The starting design is a 122-residue nanobody that sits across a patch of helix, loop and strand on YedF, a bacterial sulfurtransferase-like protein linked to selenium metabolism. All structures and effects on binding here are computed, not measured.

The target sequence: MNPTKDNKKAVVLVFKGKGMGITNAQELKEKLANTFLTLLSGSNTLPKAICFYTDGVHLICQGSPILDILKDLEEKGVTLIACKTCLDYFNILDKVEVGIVGGMPDIISALWQADLVIEV

The starting nanobody: EVQVVESGGGLVQPGGSLRLSCAASGFTSGFSDLRIGWYRQAPGNQHERVAIIFRSGTATYPDSVKGRFTISRDNAKNTGYLQMNSLKSEDTAVYYCATGSIYLSDPKREYWGQGTQVTVSS

This is the structural model for those sequences.
């Protein structure tokens, strides 16, 4: 008897801000996001996808302090989806470095296929 | 009409070098909006990614080719390149260029060339 059922949950992470948590300490948010994602990268429990909207879309753009770990996660098969409306609003669509640009239907699809959604 | 065409493959001795080219045309999004990747496949094996270059020119590599292979792009020429140095027999494979739009809305986000053979043999 093998634990043949894939017990991995389809976990989707959501970034709404420029890092992990809610605080004015921007450097702390960035450090925690990098630590959190780095530890997940070495984990057998990788998220299926990470969605970025509102301020979170900055994280996948040139200049972001977490680009390296995001590229690593994408390489390992994690889908990174950034909201086009948000990128257009901030006028940073031309700065997208990692991940893919999708609309709200694509984000809804990722969230509704998830077994667990975690707002970071 | 989107076209992705590889060139530059051939027979080379161990320790040698080759430079592959990937010419891409016909994209609605423009070449600068593409990620360019090189993949390889030996008979009986799955495709292995060997390099990806991002819009900024930053690149990533798996450990198997790090330090030996260098991907680059020339957006003015709509061309990507893979410089392969210190080639080993295990690098023998068909090498494919793949281009990908960053936009999910593009109906054909990903295009692959037909491949170019690289053979490393003494």
């Amino acid at each position: 008897m093998n634990p043949t059922k894939d017990n991995k949950k389809a976990v989707v992470l959501v970034f709404k801000g420029k890092g992990m948590g809610i605080t004015n300490a921007q450097e702390l948010k960035e450090k925690l996001a990098n630590t959190f994602l780095t530890l997940l990268s070495g984990s057998n429990t990788l998220p299926k996808a990470i969605c970025f909207y509102t301020d979170g879309v900055h994280l996948i753009c040139q200049g972001s302090p977490i680009l390296d770990i995001l590229k690593d996660l994408e390489e390992k098969g994690v889908t990174l989806i950034a909201c086009k409306t948000c990128l257009d609003y901030f006028n940073i669509l031309d700065k997208v470095e990692v991940g893919i640009v999708g609309g709200m239907p694509d984000i809804i699809s990722a969230l509704w296929q998830a077994d667990l959604v975690i707002e970071v | 009409e989107v076209q992705v065409v590889e060139s530059g493959g051939g027979l080379v001795q161990p320790g040698g070098s080759l430079r592959l080219s990937c010419a891409a045309s016909g994209f609605t999004s423009g070449f600068s909006d593409l990620r360019i990747g090189w993949y390889r496949q030996a008979p009986g094996n799955q495709h292995e990614r060997v390099a990806i270059i991002f819009r900024s020119g930053t690149a990533t590599y798996p450990d198997s080719v790090k330090g030996r292979f260098t991907i680059s792009r020339d957006n003015a020429k709509n061309t990507g390149y893979l410089q392969m140095n210190s080639l080993k027999s295990e690098d023998t494979a068909v090498y494919y260029c793949a281009t990908g739009s960053i936009y999910l809305s593009d109906p054909k986000r990903e295009y692959w060339g037909q491949g170019t053979q690289v053979t490393v043999s003494s």

One side of the interface is polar. The binder's Arg35, in CDR1, and Arg49, in the framework, form salt bridges with the target's Glu74 and Glu75 respectively. From CDR2, Phe54, Arg55 and Ser56 gather along the target's Leu93 to Glu97. The other side is greasier: Ile102, Tyr103 and Leu104 of CDR3 lie against the target strand that carries Val101.

The first design is I102W. The binder's Ile102 rests against the target's Val96 and Val101 and shares backbone hydrogen bonding with Val101. The predicted effect on binding is strongly unfavorable. No reliable bound arrangement emerges, perhaps because the rigid tryptophan ring cannot fit where the backbones meet. The start remains the running best.

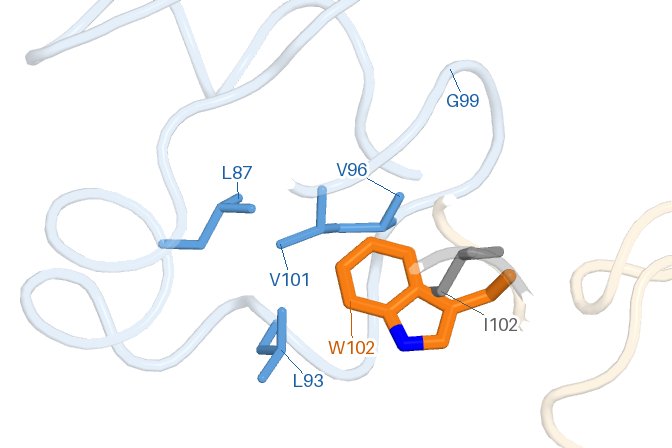
I102W laid onto the earlier pose, with the old side chain gray, the new one orange and target residues, including Val96 and Val101, blue. Here and below, any dashes link polar atoms that lie close in one sampled model; a bond that most other predictions lack is treated as absent in the text.

R35L+R55K changes two binder arginines. Arg35 pairs with the target's Glu74 and hydrogen bonds to the backbone of Gly99, while Arg55 bonds to the backbone of Leu93 and Val96 and leans on Asp94. Built into the running best, these swaps greatly loosen predicted binding, and the nanobody has no clear placement. Leucine cannot form a salt bridge and lysine lacks arginine's broad fan of hydrogen bond donors, so either could be responsible.

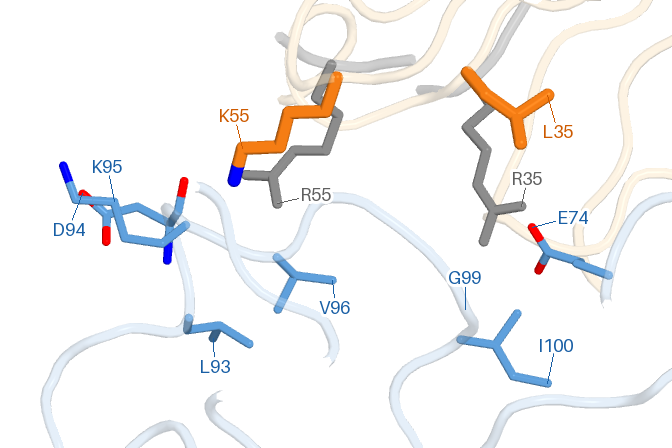
R35L+R55K laid onto the earlier pose, near the target's Glu74, Leu93, Val96 and Gly99.

T60R replaces a CDR2 threonine that only grazes the target's Lys71 and Glu75. The swap makes for a far more potent predicted binder. Arg60 lies along Lys71 and forms a salt bridge with the target's Asp72, suggesting that a long, positive side chain can reach acidic groups that threonine cannot. This becomes the running best.

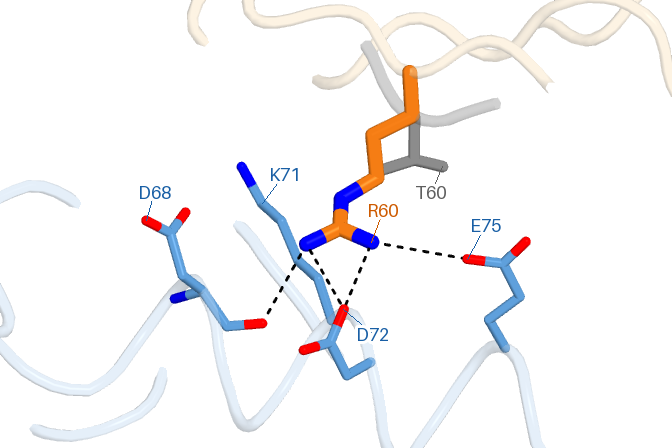
T60R beside the target's Asp68, Lys71, Asp72 and Glu75.

Next is R55T, at the binder arginine that now hydrogen bonds to the target backbone at Leu93, Asp94 and Val96. Modelled binding drops steeply. The variant finds no dependable pose, and threonine is probably too short to reach those backbone carbonyls. Arg55 stays.

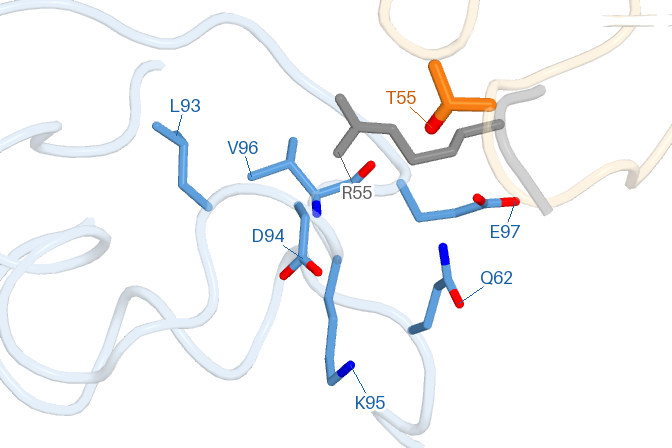
R55T laid onto the earlier pose, near the target's Leu93, Asp94 and Val96.

I102R+L104I alters both CDR3 residues that pair with the backbone of the target's Val101. Ile102 also touches the target's Val96, and Leu104 touches Ile100, Gly102 and Asp106. Computed affinity declines relative to the running best. The backbone pairing survives and Arg102 adds a hydrogen bond to the Val96 backbone, but the binder's Arg35 loses its bond to Gly99, and Arg55 its bonds to Leu93 and Val96. The new arginine may be displacing its neighbors, though the swaps cannot be separated.

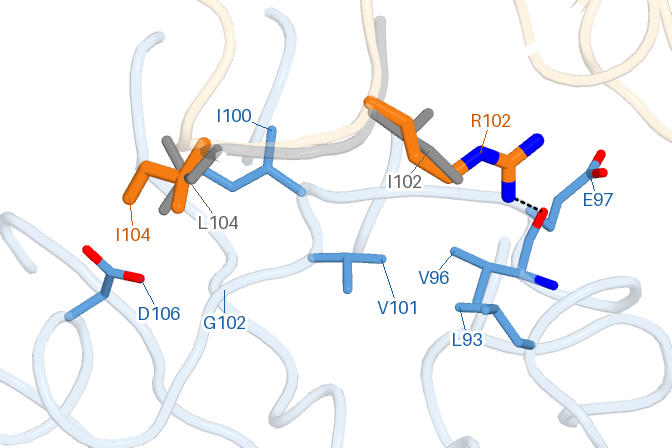
I102R+L104I with the target's Val96, Ile100, Val101 and Asp106.

F54Y+L104A changes that same leucine along with the binder's Phe54, whose ring rests on the target's Lys71 and Glu97. Predicted engagement of the target strengthens, and both swaps carry forward. Tyr54 keeps the ring's contacts, while Ala104 retains only the backbone pairing with Val101. Elsewhere in the binder, Arg35 gains a hydrogen bond to the Glu97 backbone, and the Ser56 backbone loses one to Glu97. Neither swap can claim the gain alone, but a large side chain at 104 appears dispensable.

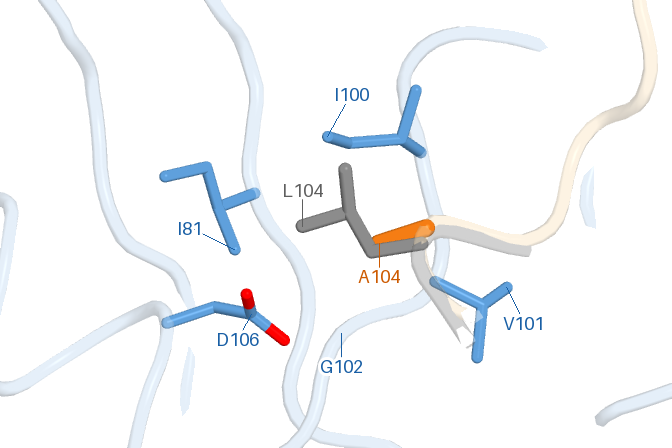
L104A by the target's Ile100, Val101, Gly102 and Asp106.

In R35K+Y54G, the binder positions involved are Arg35, which contacts the target's Glu74 and Glu97 through Gly99, and Tyr54, lying on Lys71 and Glu97. The computed verdict on binding is heavily unfavorable, with no convincing pose. Glycine removes the ring entirely, and lysine probably cannot reproduce arginine's network, so both may contribute.

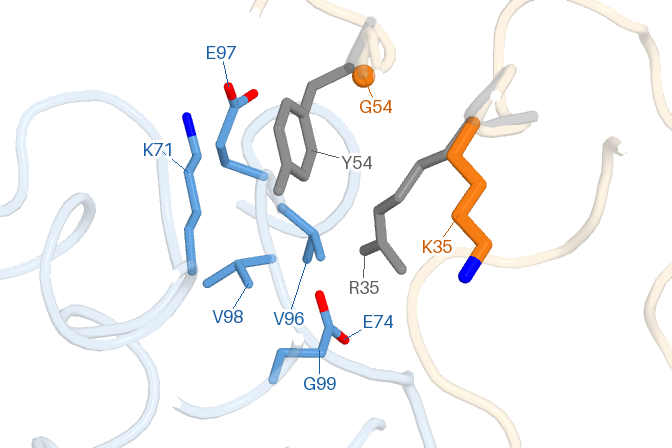
R35K+Y54G laid onto the earlier pose, near the target's Lys71, Glu74, Glu97 and Gly99.

Y54F+R55N takes the hydroxyl off the binder ring lying on Lys71 and Glu97, and replaces the arginine bonded to the target's Leu93 and Val96. Introduced into the running best, the pair sharply weakens modelled binding and leaves the placement uncertain. Phenylalanine sat comfortably in earlier designs, so the short asparagine is the likelier cause, though it is not tested alone.

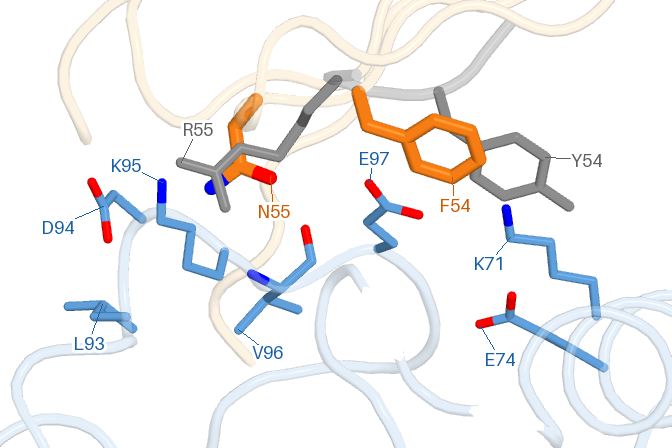
Y54F+R55N with the target's Lys71, Leu93, Val96 and Glu97.

S56R+I102T spans two binder loops. Ser56 touches the target's Gln62 and hydrogen bonds to Glu97, and Ile102 pairs with the Val101 backbone. The swaps leave the nanobody far less potent in predicted binding. There is no trustworthy pose to explain why, but arginine may crowd the serine's spot, and threonine may be too polar beside the target's valines.

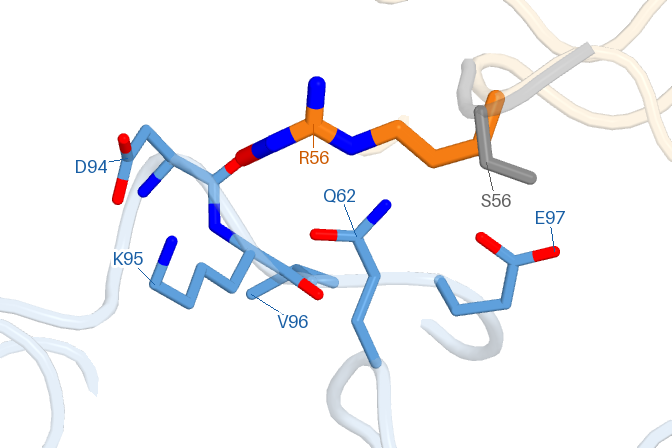
S56R near the target's Gln62 and Glu97.

R60E reverses the charge of the binder's Arg60, which at this stage forms salt bridges with the target's Asp68 and Asp72 and lies against Lys71. Binding falls a long way in the model. Glu60 does pair with Lys71, but it also sits close to the negative Asp68. The binder's Thr58 gains a hydrogen bond to Glu97, while Arg35 loses its own. This mostly acidic helix seems to prefer a positive partner, and Arg60 is kept.

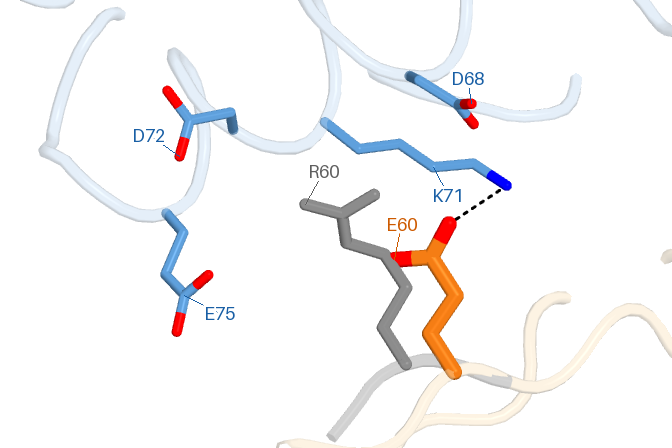
R60E among the target's Asp68, Lys71, Asp72 and Glu75.

L34Y+T58S involves Leu34 in CDR1, which has no lasting target contact, and Thr58 in CDR2, which just brushes the target's Lys71 and Glu97. Computed affinity improves, making this the running best. Ser58 hydrogen bonds to Lys71, while Tyr34 still makes no consistent contact. The binder's Arg55 regains its bond to the Asp94 backbone, the Ser56 backbone bonds to Glu97 again, and Arg60 gains a salt bridge with Glu75. CDR2 may be settling more snugly, through either swap or both.

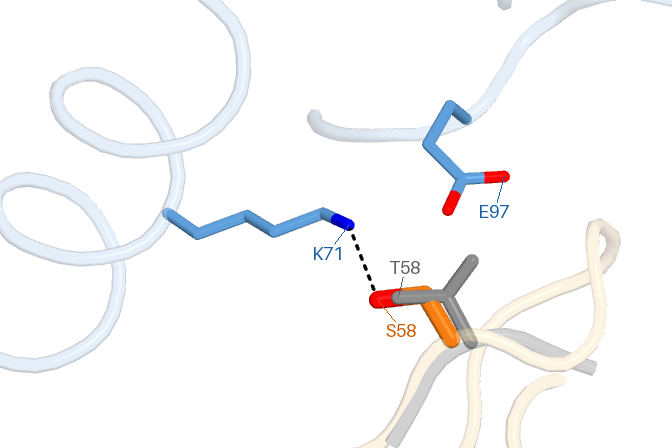
T58S next to the target's Lys71 and Glu97.

G30S adds a small side chain at a CDR1 glycine that has no regular contact with the target. Predicted engagement is essentially unchanged. Ser30 also stays clear of the interface, which probably explains the indifference, and the swap is not carried forward.

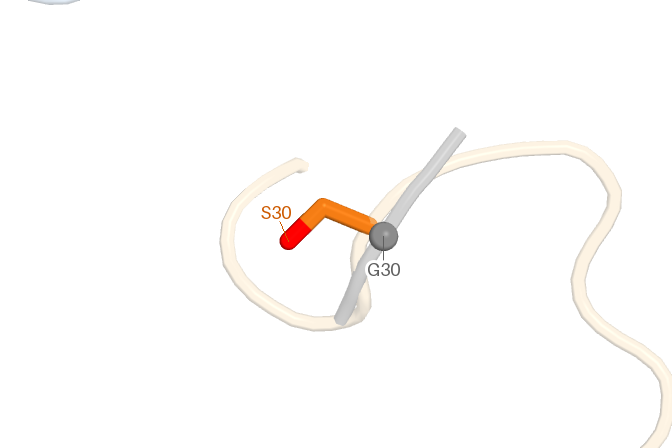
G30S, with no target residue close enough to draw.

G100F puts a ring on the binder's Gly100, a CDR3 residue likewise without a stable target contact. The prediction for binding is favorable, and the swap joins the running best. Phe100 has no persistent contact either, so contacts do not explain the gain. It might help hold the loop in shape.

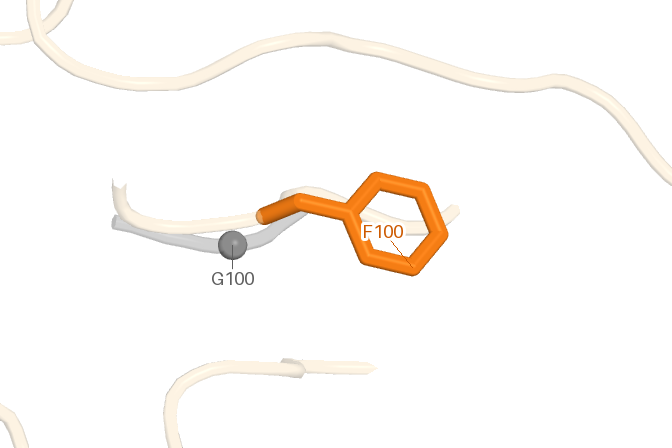
G100F, with no target residue within drawing distance.

R35K+S56E revisits the binder's Arg35, bonded to the target's Glu74 and the backbone of Glu97 and Gly99, and Ser56, which touches Gln62 and hydrogen bonds to Glu97. Placed in the running best, the swaps loosen predicted binding by a wide margin. Lys35 keeps the salt bridge but none of the backbone bonds, and Glu56 brings a negative charge up against Glu97. The binder's Arg55 also loses its bond to Asp94, and Ile102 its packing against Val101. Lost hydrogen bonds and charge repulsion plausibly share the blame.

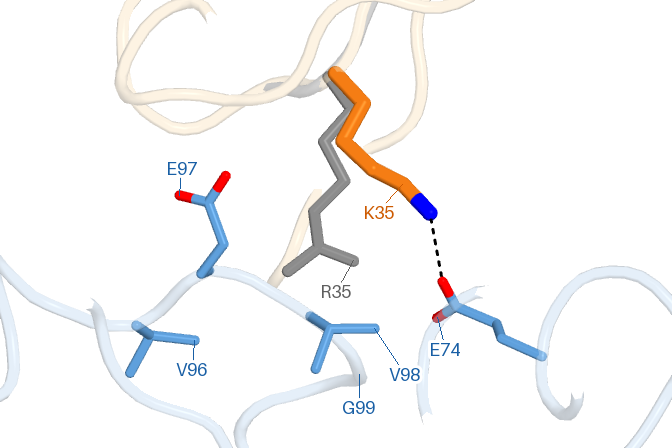
R35K with the target's Glu74, Glu97, Val98 and Gly99.

Y54N trades the binder ring lying on the target's Lys71 and Glu97 for a small amide. Modelled affinity sinks far below that of the running best. Asn54 hydrogen bonds to both the side chain and backbone of Glu97, yet the binder's Arg35 loses its bonds to Glu74 and Glu97, and Arg49 no longer rests against Glu75. The ring's bulk probably supports the surrounding contacts in a way that new hydrogen bonds cannot replace.

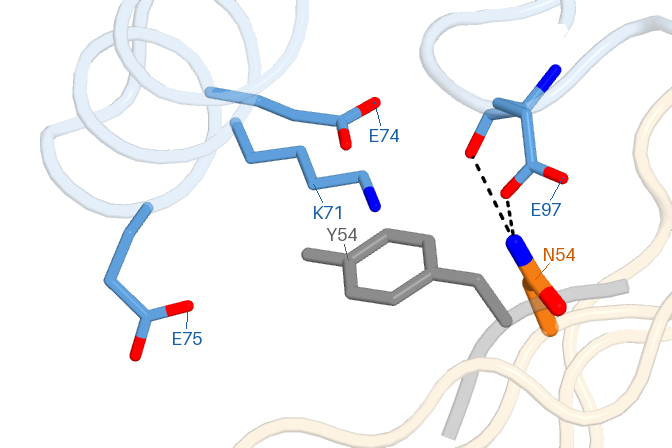
Y54N near the target's Lys71, Glu74, Glu75 and Glu97.

The best design overall carries L34Y+F54Y+T58S+T60R+G100F+L104A. It is predicted to bind far better than the start, with a confidently modelled interface.

Its sequence: EVQVVESGGGLVQPGGSLRLSCAASGFTSGFSDYRIGWYRQAPGNQHERVAIIYRSGSARYPDSVKGRFTISRDNAKNTGYLQMNSLKSEDTAVYYCATFSIYASDPKREYWGQGTQVTVSS

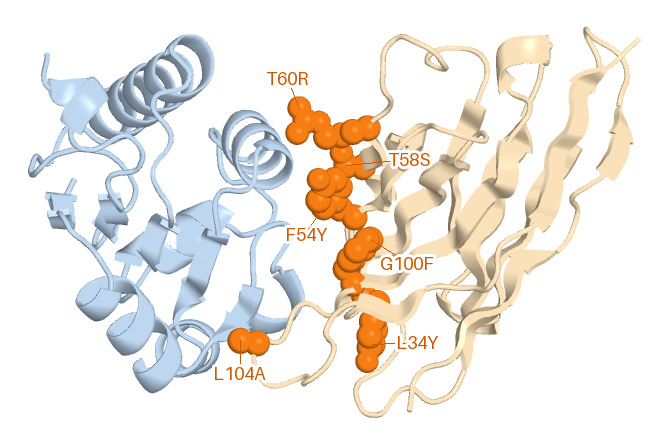
The whole final complex, with the target pale blue, the binder pale orange and side chains that differ from the start as orange spheres.

Against this face of YedF, the predictions favor a binder that brings arginines to acidic side chains and exposed backbone. Arg35 and Arg49 meet the target's Glu74 and Glu75, and Arg55 holds the backbone at Leu93, Asp94 and Val96. Arg60 gives the clearest single gain, although its acidic partner varies between designs and ends up as Glu75. Charge alone seems insufficient at 35, where lysine misses the backbone bonds.

Around these, the predictions favor an aromatic ring at binder position 54 and small hydrogen bonding side chains at 56 and 58. In CDR3, they favor keeping the backbone paired with the target's Val101, with isoleucine at 102 and Tyr103 alongside. Alanine suffices at 104, and phenylalanine at 100 helps without lasting contact. They argue against shortening Arg55, losing the ring at 54, putting tryptophan at 102, or placing negative charge near the target's acids at 60 and probably at 56.